# Variants of a nanobody against a Paenibacillus metallopeptidase

The target was a metallopeptidase from Paenibacillus, possibly a single domain of it: MNKHEAIRFISQMYTDIVVNFDFDKLPNYFHNDYYQVTDGKKINIEEFKKHLTTLKATVDKIIVSPFYDALYDEELQTLTLRYTVDVTKKSGTRGLIELIAIFEIKNRKIVRCNELSHALHNVKEFKELASISSPVV

The starting nanobody, numbered sequentially along its chain, was: EVQLVESGGGVVQPGGSLRLSCAASGFDLSEYNLYWYRQAAGIERELIASIFDDGSTAYVDSVKGRFTISRDNSENTMYLQMNSLRAEDTGLYYCAAVWYPEGPPESYWGQGTLVTVSS

Modelled complex:
């Protein structure tokens, strides 16, 4: 992928998987051997699906900003993004989370993501939302 | 000089249709990823539809099947066709254009056009 293709691919993934919770599309975006590190906690593809299911059960709406930082290494097929998500919980509480995420792409699928999350609004309630299902506490 | 300008907003009854336009001046939309956002009272702008530089699209579920995003690079304009409008579609609709060069991203936002769905 070139940079433009990688950004389209990740943008489409976020819309389908994170915003729409269309989990039938997970194989379109993720390798079977995918693992993710979120705030230092490693999860595999099955644990990632559980995390997404927990998000769907807990949140009413997720709004993803444009990527205001986007760095791409075409040789390594690795995309680094900085952006925010605006989250409305089913309880009605709303929070803002900033993410810095590094995506490694292989054969047009995501093989690894390493990300850090930082709650910008309602910090106490949203502190661990990005890692809520891995491990589930 | 450099602007995105939305038009086509208005008042419509539930079940009605509107077509929004987003015209660029001072720059060429052809390399840009284009977006429609809407803002209801009390929330930040939410992304509702995207059209990428290759013509592919993405929609949030709340509008999928009812709204169609399109681009006409020869007219330097993006469109949003809104069908089967509901009261919850009421809000200020913004267009955005983002280009991802080797350097920092370049982005432009419109001022918004108001859509009111009421009986």
């Amino acid at each position: 992928m070139n940079k433009h293709e990688a950004i389209r691919f990740i943008s489409q993934m976020y819309t389908d998987i994170v915003v729409n919770f269309d989990f039938d599309k997970l194989p379109n975006y993720f390798h079977n051997d995918y693992y993710q590190v979120t705030d230092g906690k490693k999860i595999n593809i099955e644990e990632f699906k559980k995390h997404l299911t927990t998000l769907k059960a807990t949140v009413d709406k997720i709004i993803v900003s444009p990527f205001y930082d986007a760095l791409y290494d075409e040789e390594l097929q690795t995309l680094t993004l900085r952006y925010t998500v605006d989250v409305t919980k089913k309880s009605g509480t709303r929070g803002l989370i900033e993410l810095i995420a590094i995506f490694e792409i292989k054969n047009r699928k995501i093989v690894r993501c390493n990300e850090l999350s930082h709650a910008l609004h309602n910090v106490k309630e949203f502190k661990e939302l990005a890692s809520i299902s891995s491990p589930v506490v | 000089e450099v602007q995105l300008v939305e038009s086509g907003g208005g008042v419509v009854q539930p079940g009605g249709s509107l077509r929004l336009s987003c015209a660029a001046s001072g720059f060429d939309l052809s390399e840009y990823n284009l977006y429609w956002y809407r803002q209801a009272a009390g929330i930040e702008r939410e992304l509702i539809a995207s059209i990428f530089d290759d013509g592919s699209t993405a929609y949030v579920d709340s509008v999928k099947g009812r709204f169609t995003i399109s681009r006409d690079n020869s007219e330097n304009t993006m469109y949003l066709q809104m069908n089967s409008l509901r009261a919850e579609d009421t809000g200020l609709y913004y267009c955005a254009a983002v280009w991802y060069p080797e350097g920092p991203p370049e982005s432009y936002w419109g001022q918004g056009t108001l859509v009111t769905v009421s009986s």

All structures and binding outcomes here were computational predictions, and none was measured.

1. The mutation P105I, in the binder's CDR3, made the modelled interaction weaker. Proline had rested against target Y68, and isoleucine kept that contact while also reaching target D69. The contacts alone did not explain the loss, although proline's ring restricts the backbone and may have helped shape the loop. The starting design remained the template, the best design so far and the basis for the next mutation.

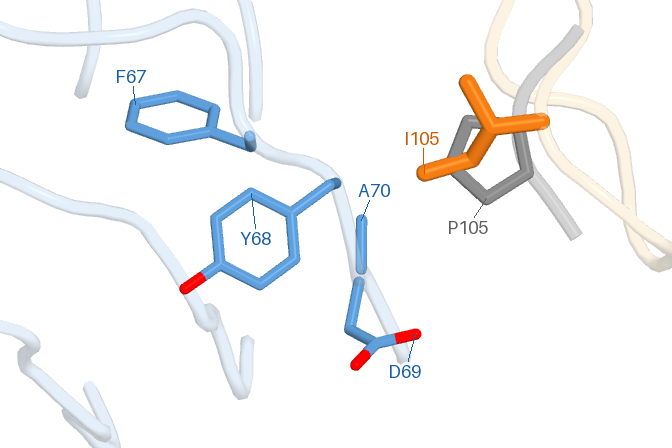
P105I beside target F67, Y68, D69 and A70, with the old side chain in gray, the new one in orange and target residues in blue. Here and below, any dashes link polar atoms that lie close in one sampled model; a bond that most other predictions lack is treated as absent in the text.

2. G103D, also in CDR3, was predicted to be helpful. Glycine had only grazed target K3, whereas aspartate hydrogen-bonded to the backbone of target A70 and lay against L71. These gains apparently outweighed placing a negative charge near target D69. Elsewhere, binder E44 gained contact with target D86, binder D53 met target H4, and a backbone hydrogen bond to target K3 passed from binder P101 to Y100. This variant became the template.

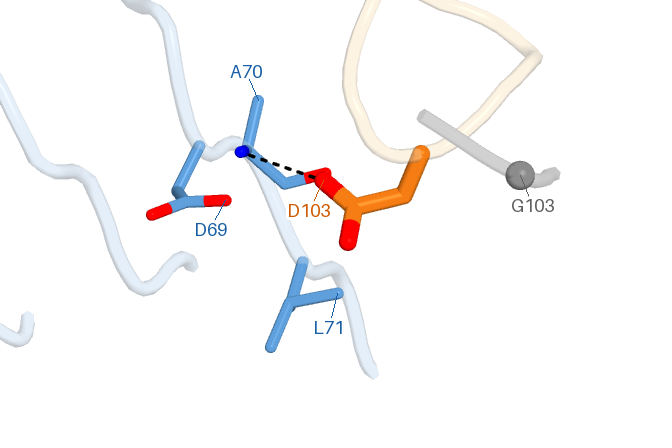
G103D with target D69, A70 and L71.

3. With P105H in CDR3, the modelled interaction became much weaker. Proline had sat against target Y68, but the histidine variant could not be placed reliably on the target, so its contacts were unknown. As with isoleucine, losing proline's restraint on the loop was a plausible cause. The template kept P105.

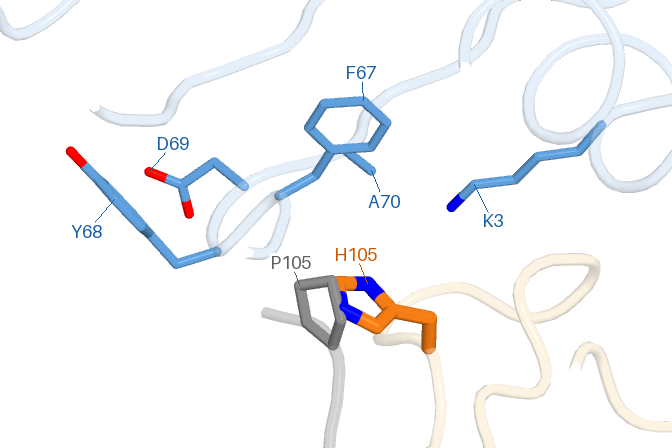
P105H with target K3, F67, Y68, D69 and A70.

4. Reversing a CDR3 charge with D103R was predicted to be very harmful. Arginine might have seemed a better neighbor for the acidic target D69, yet the variant had no dependable binding position. The short aspartate had accepted a hydrogen bond from the backbone of target A70 and touched L71. Arginine, a long hydrogen-bond donor, probably could not reproduce that fit, and D103 stayed.

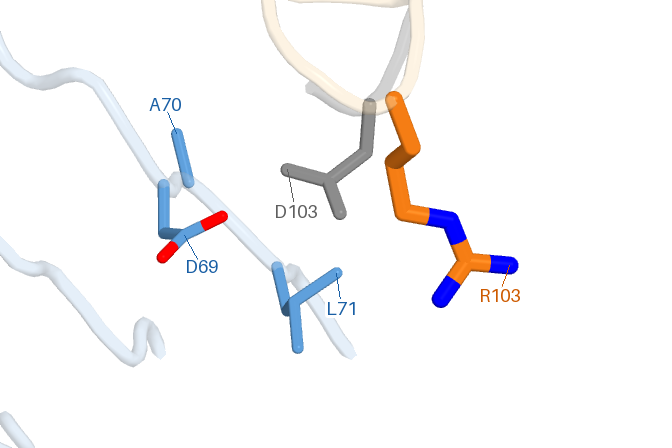
D103R overlaid on the template's pose, near target D69, A70 and L71.

5. In CDR2, D54Q greatly weakened the modelled interaction. Aspartate had lain against target R8 and formed a salt bridge with it. Glutamine is longer and neutral, so it could not preserve that charge pairing. This was the likely cost, though the variant's placement was too uncertain to show it. The template was unchanged.

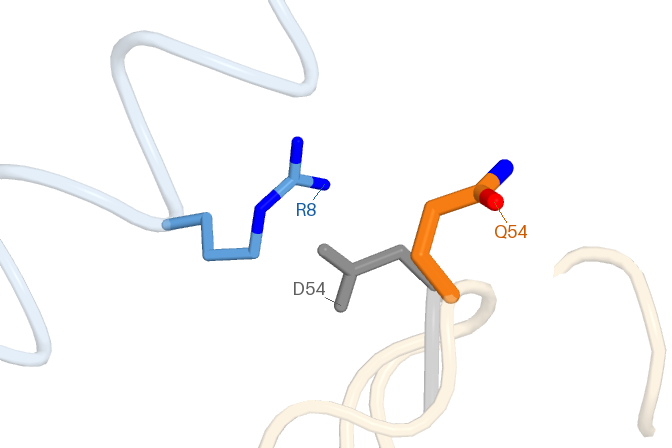
D54Q superimposed on the template's pose, beside target R8.

6. The CDR1 mutation N33F strengthened the modelled interaction. Asparagine had made only a glancing contact with target I7, while phenylalanine settled against H4, I7 and R8 on a target helix. Its broad, nonpolar ring probably covered this surface better than the small amide had. Binder W109 lost its contact with target P66, but the net gain carried F33 into the template alongside D103.

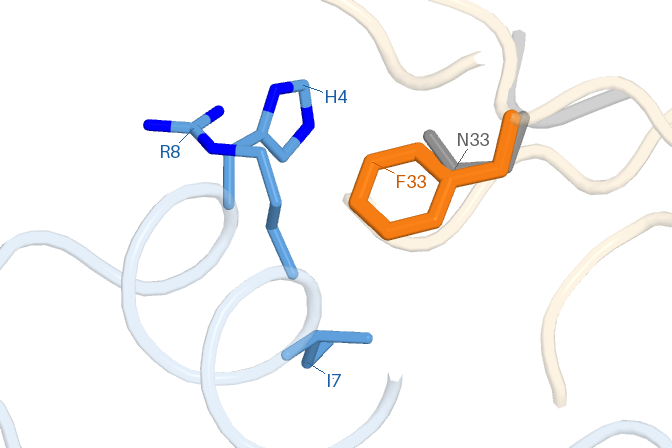
N33F with target H4, I7 and R8.

7. Y100R, in CDR3, was predicted to do substantial harm. Tyrosine had nestled against target I7, F67 and A70, hydrogen-bonded to the backbone of F67, and used its own backbone to bond to target K3. The arginine variant yielded no trustworthy arrangement of the complex. A flexible, charged side chain presumably suited this largely nonpolar patch poorly, and Y100 was retained.

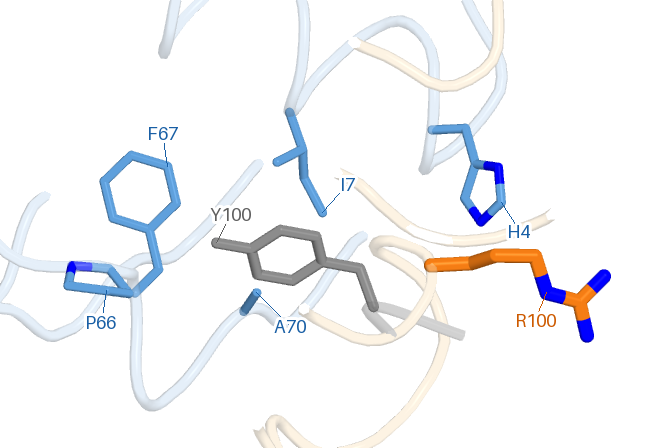
Y100R overlaid on the template's pose, with target H4, I7, P66, F67 and A70.

8. The modelled interaction grew far weaker with F33R in CDR1. Phenylalanine's contacts with target H4, I7 and R8 gave way to a complex too uncertain to interpret. Arginine removed the aromatic ring and would have brought a positive charge close to target R8, and either change could have contributed. The template kept F33.

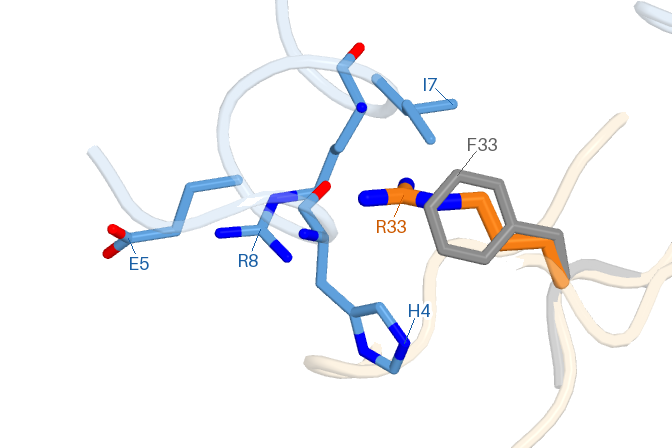
F33R placed on the template's pose, with target H4, E5, I7 and R8.

9. The CDR2 mutation D53N was predicted to be strongly harmful. Aspartate had touched and hydrogen-bonded to target H4 while forming a salt bridge with R8. With asparagine, the binder sat differently and this residue made no consistent contact with the target. Because the two side chains are almost the same size, the result pointed to a need for the negative charge. D53 was kept.

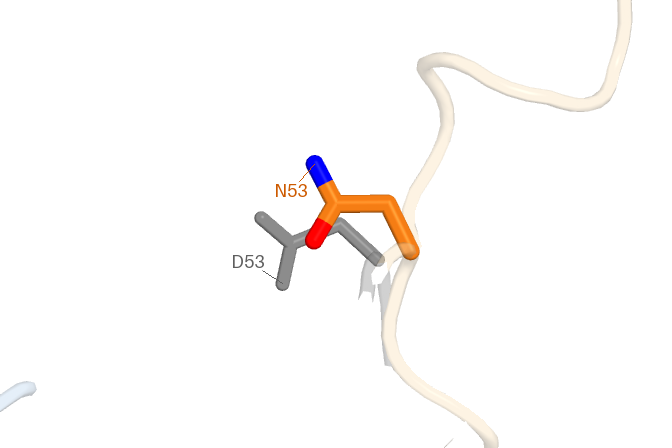
D53N with the template laid onto the new pose and no target residue close enough to draw.

10. F52Y, in CDR2, was predicted to be harmless, with no clear gain. Both rings lay against the same helical target residues, R8, S11 and Q12. Tyrosine's extra hydroxyl added no new interaction, which suggested that the shared aromatic ring supplied the useful contact. The template continued with F52.

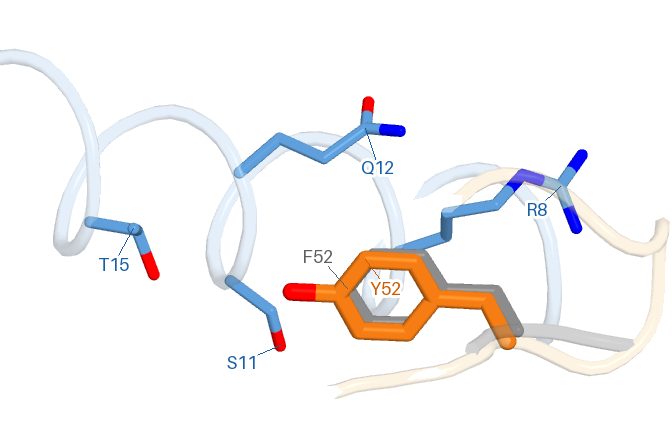
F52Y with target R8, S11, Q12 and T15.

11. After F33S in CDR1, the modelled interaction was much weaker. The variant could not be positioned with confidence, and serine was probably too small to span target H4, I7 and R8 as phenylalanine had. Asparagine, arginine and serine had all fared worse than phenylalanine here, consistent with a preference for a large, nonpolar surface. F33 remained.

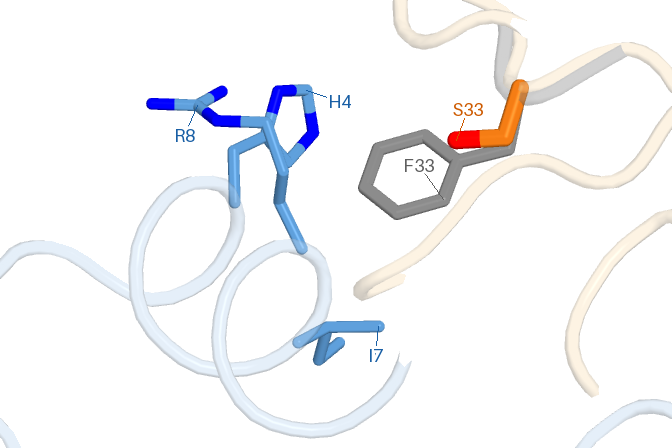
F33S superimposed on the template's pose, with target H4, I7 and R8.

12. Introducing P105D into CDR3 was predicted to be very harmful. In place of proline's contact with target Y68, aspartate formed a salt bridge with target K3 and a hydrogen bond to the backbone of A70. However, binder D103 lost its own bond to that residue and no longer sat near target D69, and binder E46 lost its close packing with target K61. The new polar contacts thus seemed to come at the expense of the existing loop arrangement. Proline stayed in the template.

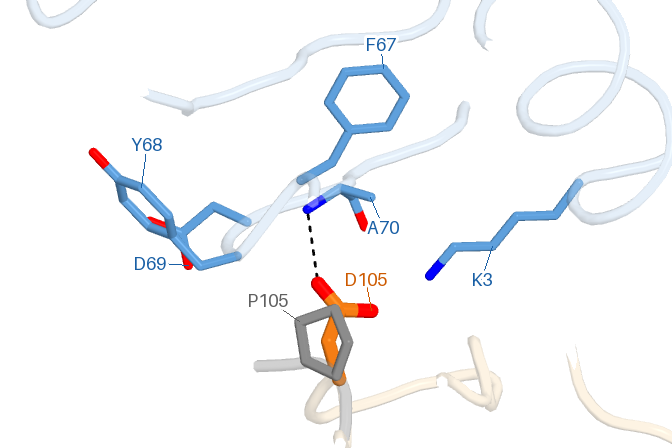
P105D with target K3, F67, Y68, D69 and A70.

13. D54R, a charge reversal in CDR2, left the modelled interaction far weaker. Arginine still touched target R8, but the salt bridge had been replaced by two neighboring positive charges. Since neutral glutamine had also done badly, the position appeared to need attraction to R8, beyond simply avoiding repulsion. D54 was retained.

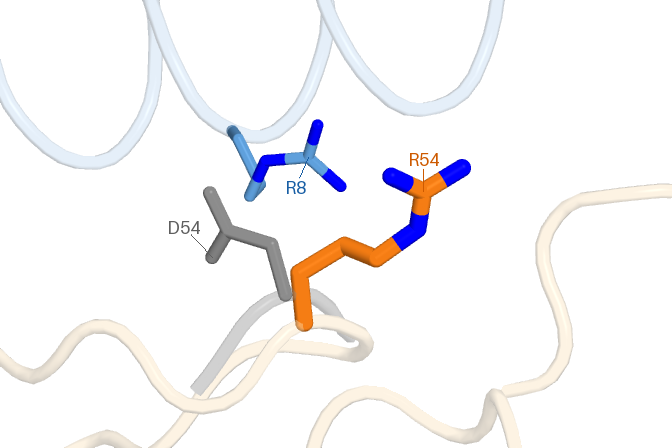
D54R beside target R8.

14. With P101D in CDR3, the modelled interaction got stronger. Proline had rested against target H4, and aspartate preserved that contact while adding a hydrogen bond to the same residue. A carboxylate is a good acceptor for a histidine ring's NH, which plausibly explained the gain. Unlike the proline at 105, this one proved replaceable, and D101 joined the template.

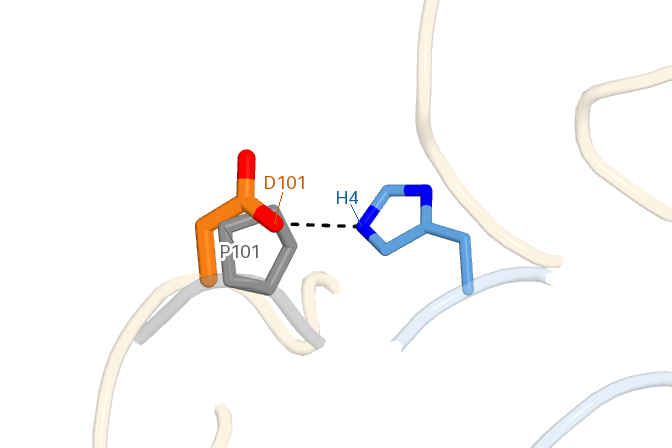
P101D beside target H4.

15. D28T, in CDR1, left the modelled interaction essentially unchanged. Neither aspartate nor threonine maintained contact with the target. In contrast to binder D53 and D54, this acidic residue had no partner across the interface, which probably explained why its charge was dispensable. The mutation was not carried forward.

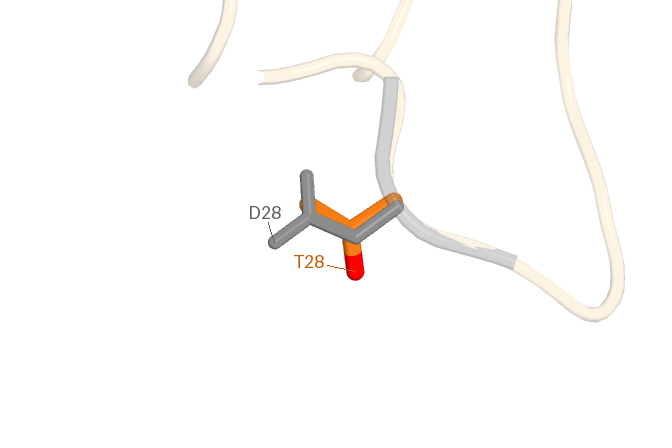
D28T, with no target residue near enough to be shown.

16. The CDR1 mutation E31S was predicted to be neither helpful nor harmful. Glutamate had only brushed target H4, and serine did the same. Shortening the side chain and removing its charge apparently mattered little at so marginal a contact. The template kept E31.

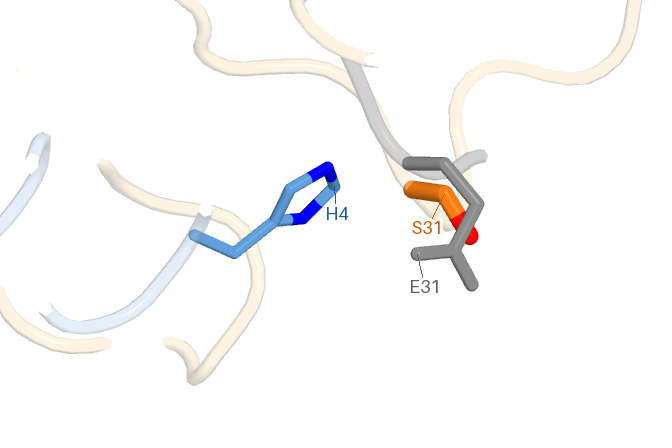
E31S near target H4.

The best design overall was the template from trial 14, which carried N33F, P101D and G103D. Its modelled interaction was far stronger than the starting design's, and its interface was predicted with confidence.

Its sequence was: EVQLVESGGGVVQPGGSLRLSCAASGFDLSEYFLYWYRQAAGIERELIASIFDDGSTAYVDSVKGRFTISRDNSENTMYLQMNSLRAEDTGLYYCAAVWYDEDPPESYWGQGTLVTVSS

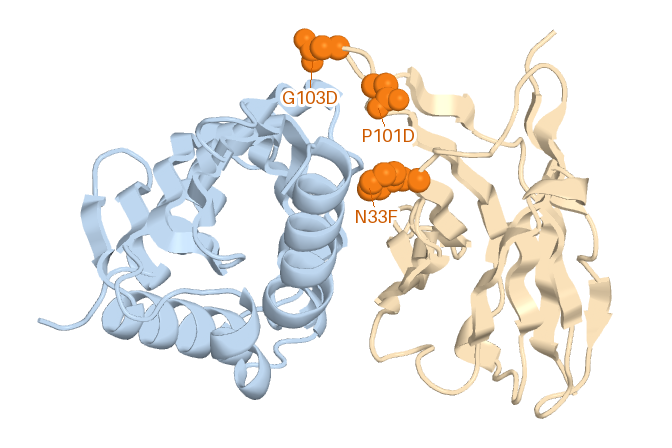
The whole final complex, with the target in pale blue, the binder in pale orange and the side chains changed by N33F, P101D and G103D as orange spheres.

Against the target helix bearing H4, I7 and R8, the predictions favored a combination of aromatic and acidic side chains. Binder position 33 did best with phenylalanine, and position 52 accepted either phenylalanine or tyrosine. Aspartates at binder positions 53 and 54 paired with target R8, while those at 53 and 101 hydrogen-bonded to target H4.

Along the target stretch from F67 to L71, the predictions favored tyrosine at binder position 100, aspartate at 103 and proline at 105. In the final model, D103 still touched target L71, although its hydrogen bond to A70 was no longer seen. Other binder contacts, including Y37 and W109 with target P66, E46 with target K61, and Y59 and D61 with target N20, extended the interface but were never varied.

The changes to avoid, according to the predictions, were removing the negative charges facing target R8, putting arginine at binder positions 33, 54, 100 or 103, shrinking F33 to a small polar residue, and replacing P105, even with a side chain that made new contacts. Binder positions 28 and 31 tolerated the mutations tried but offered no predicted gain.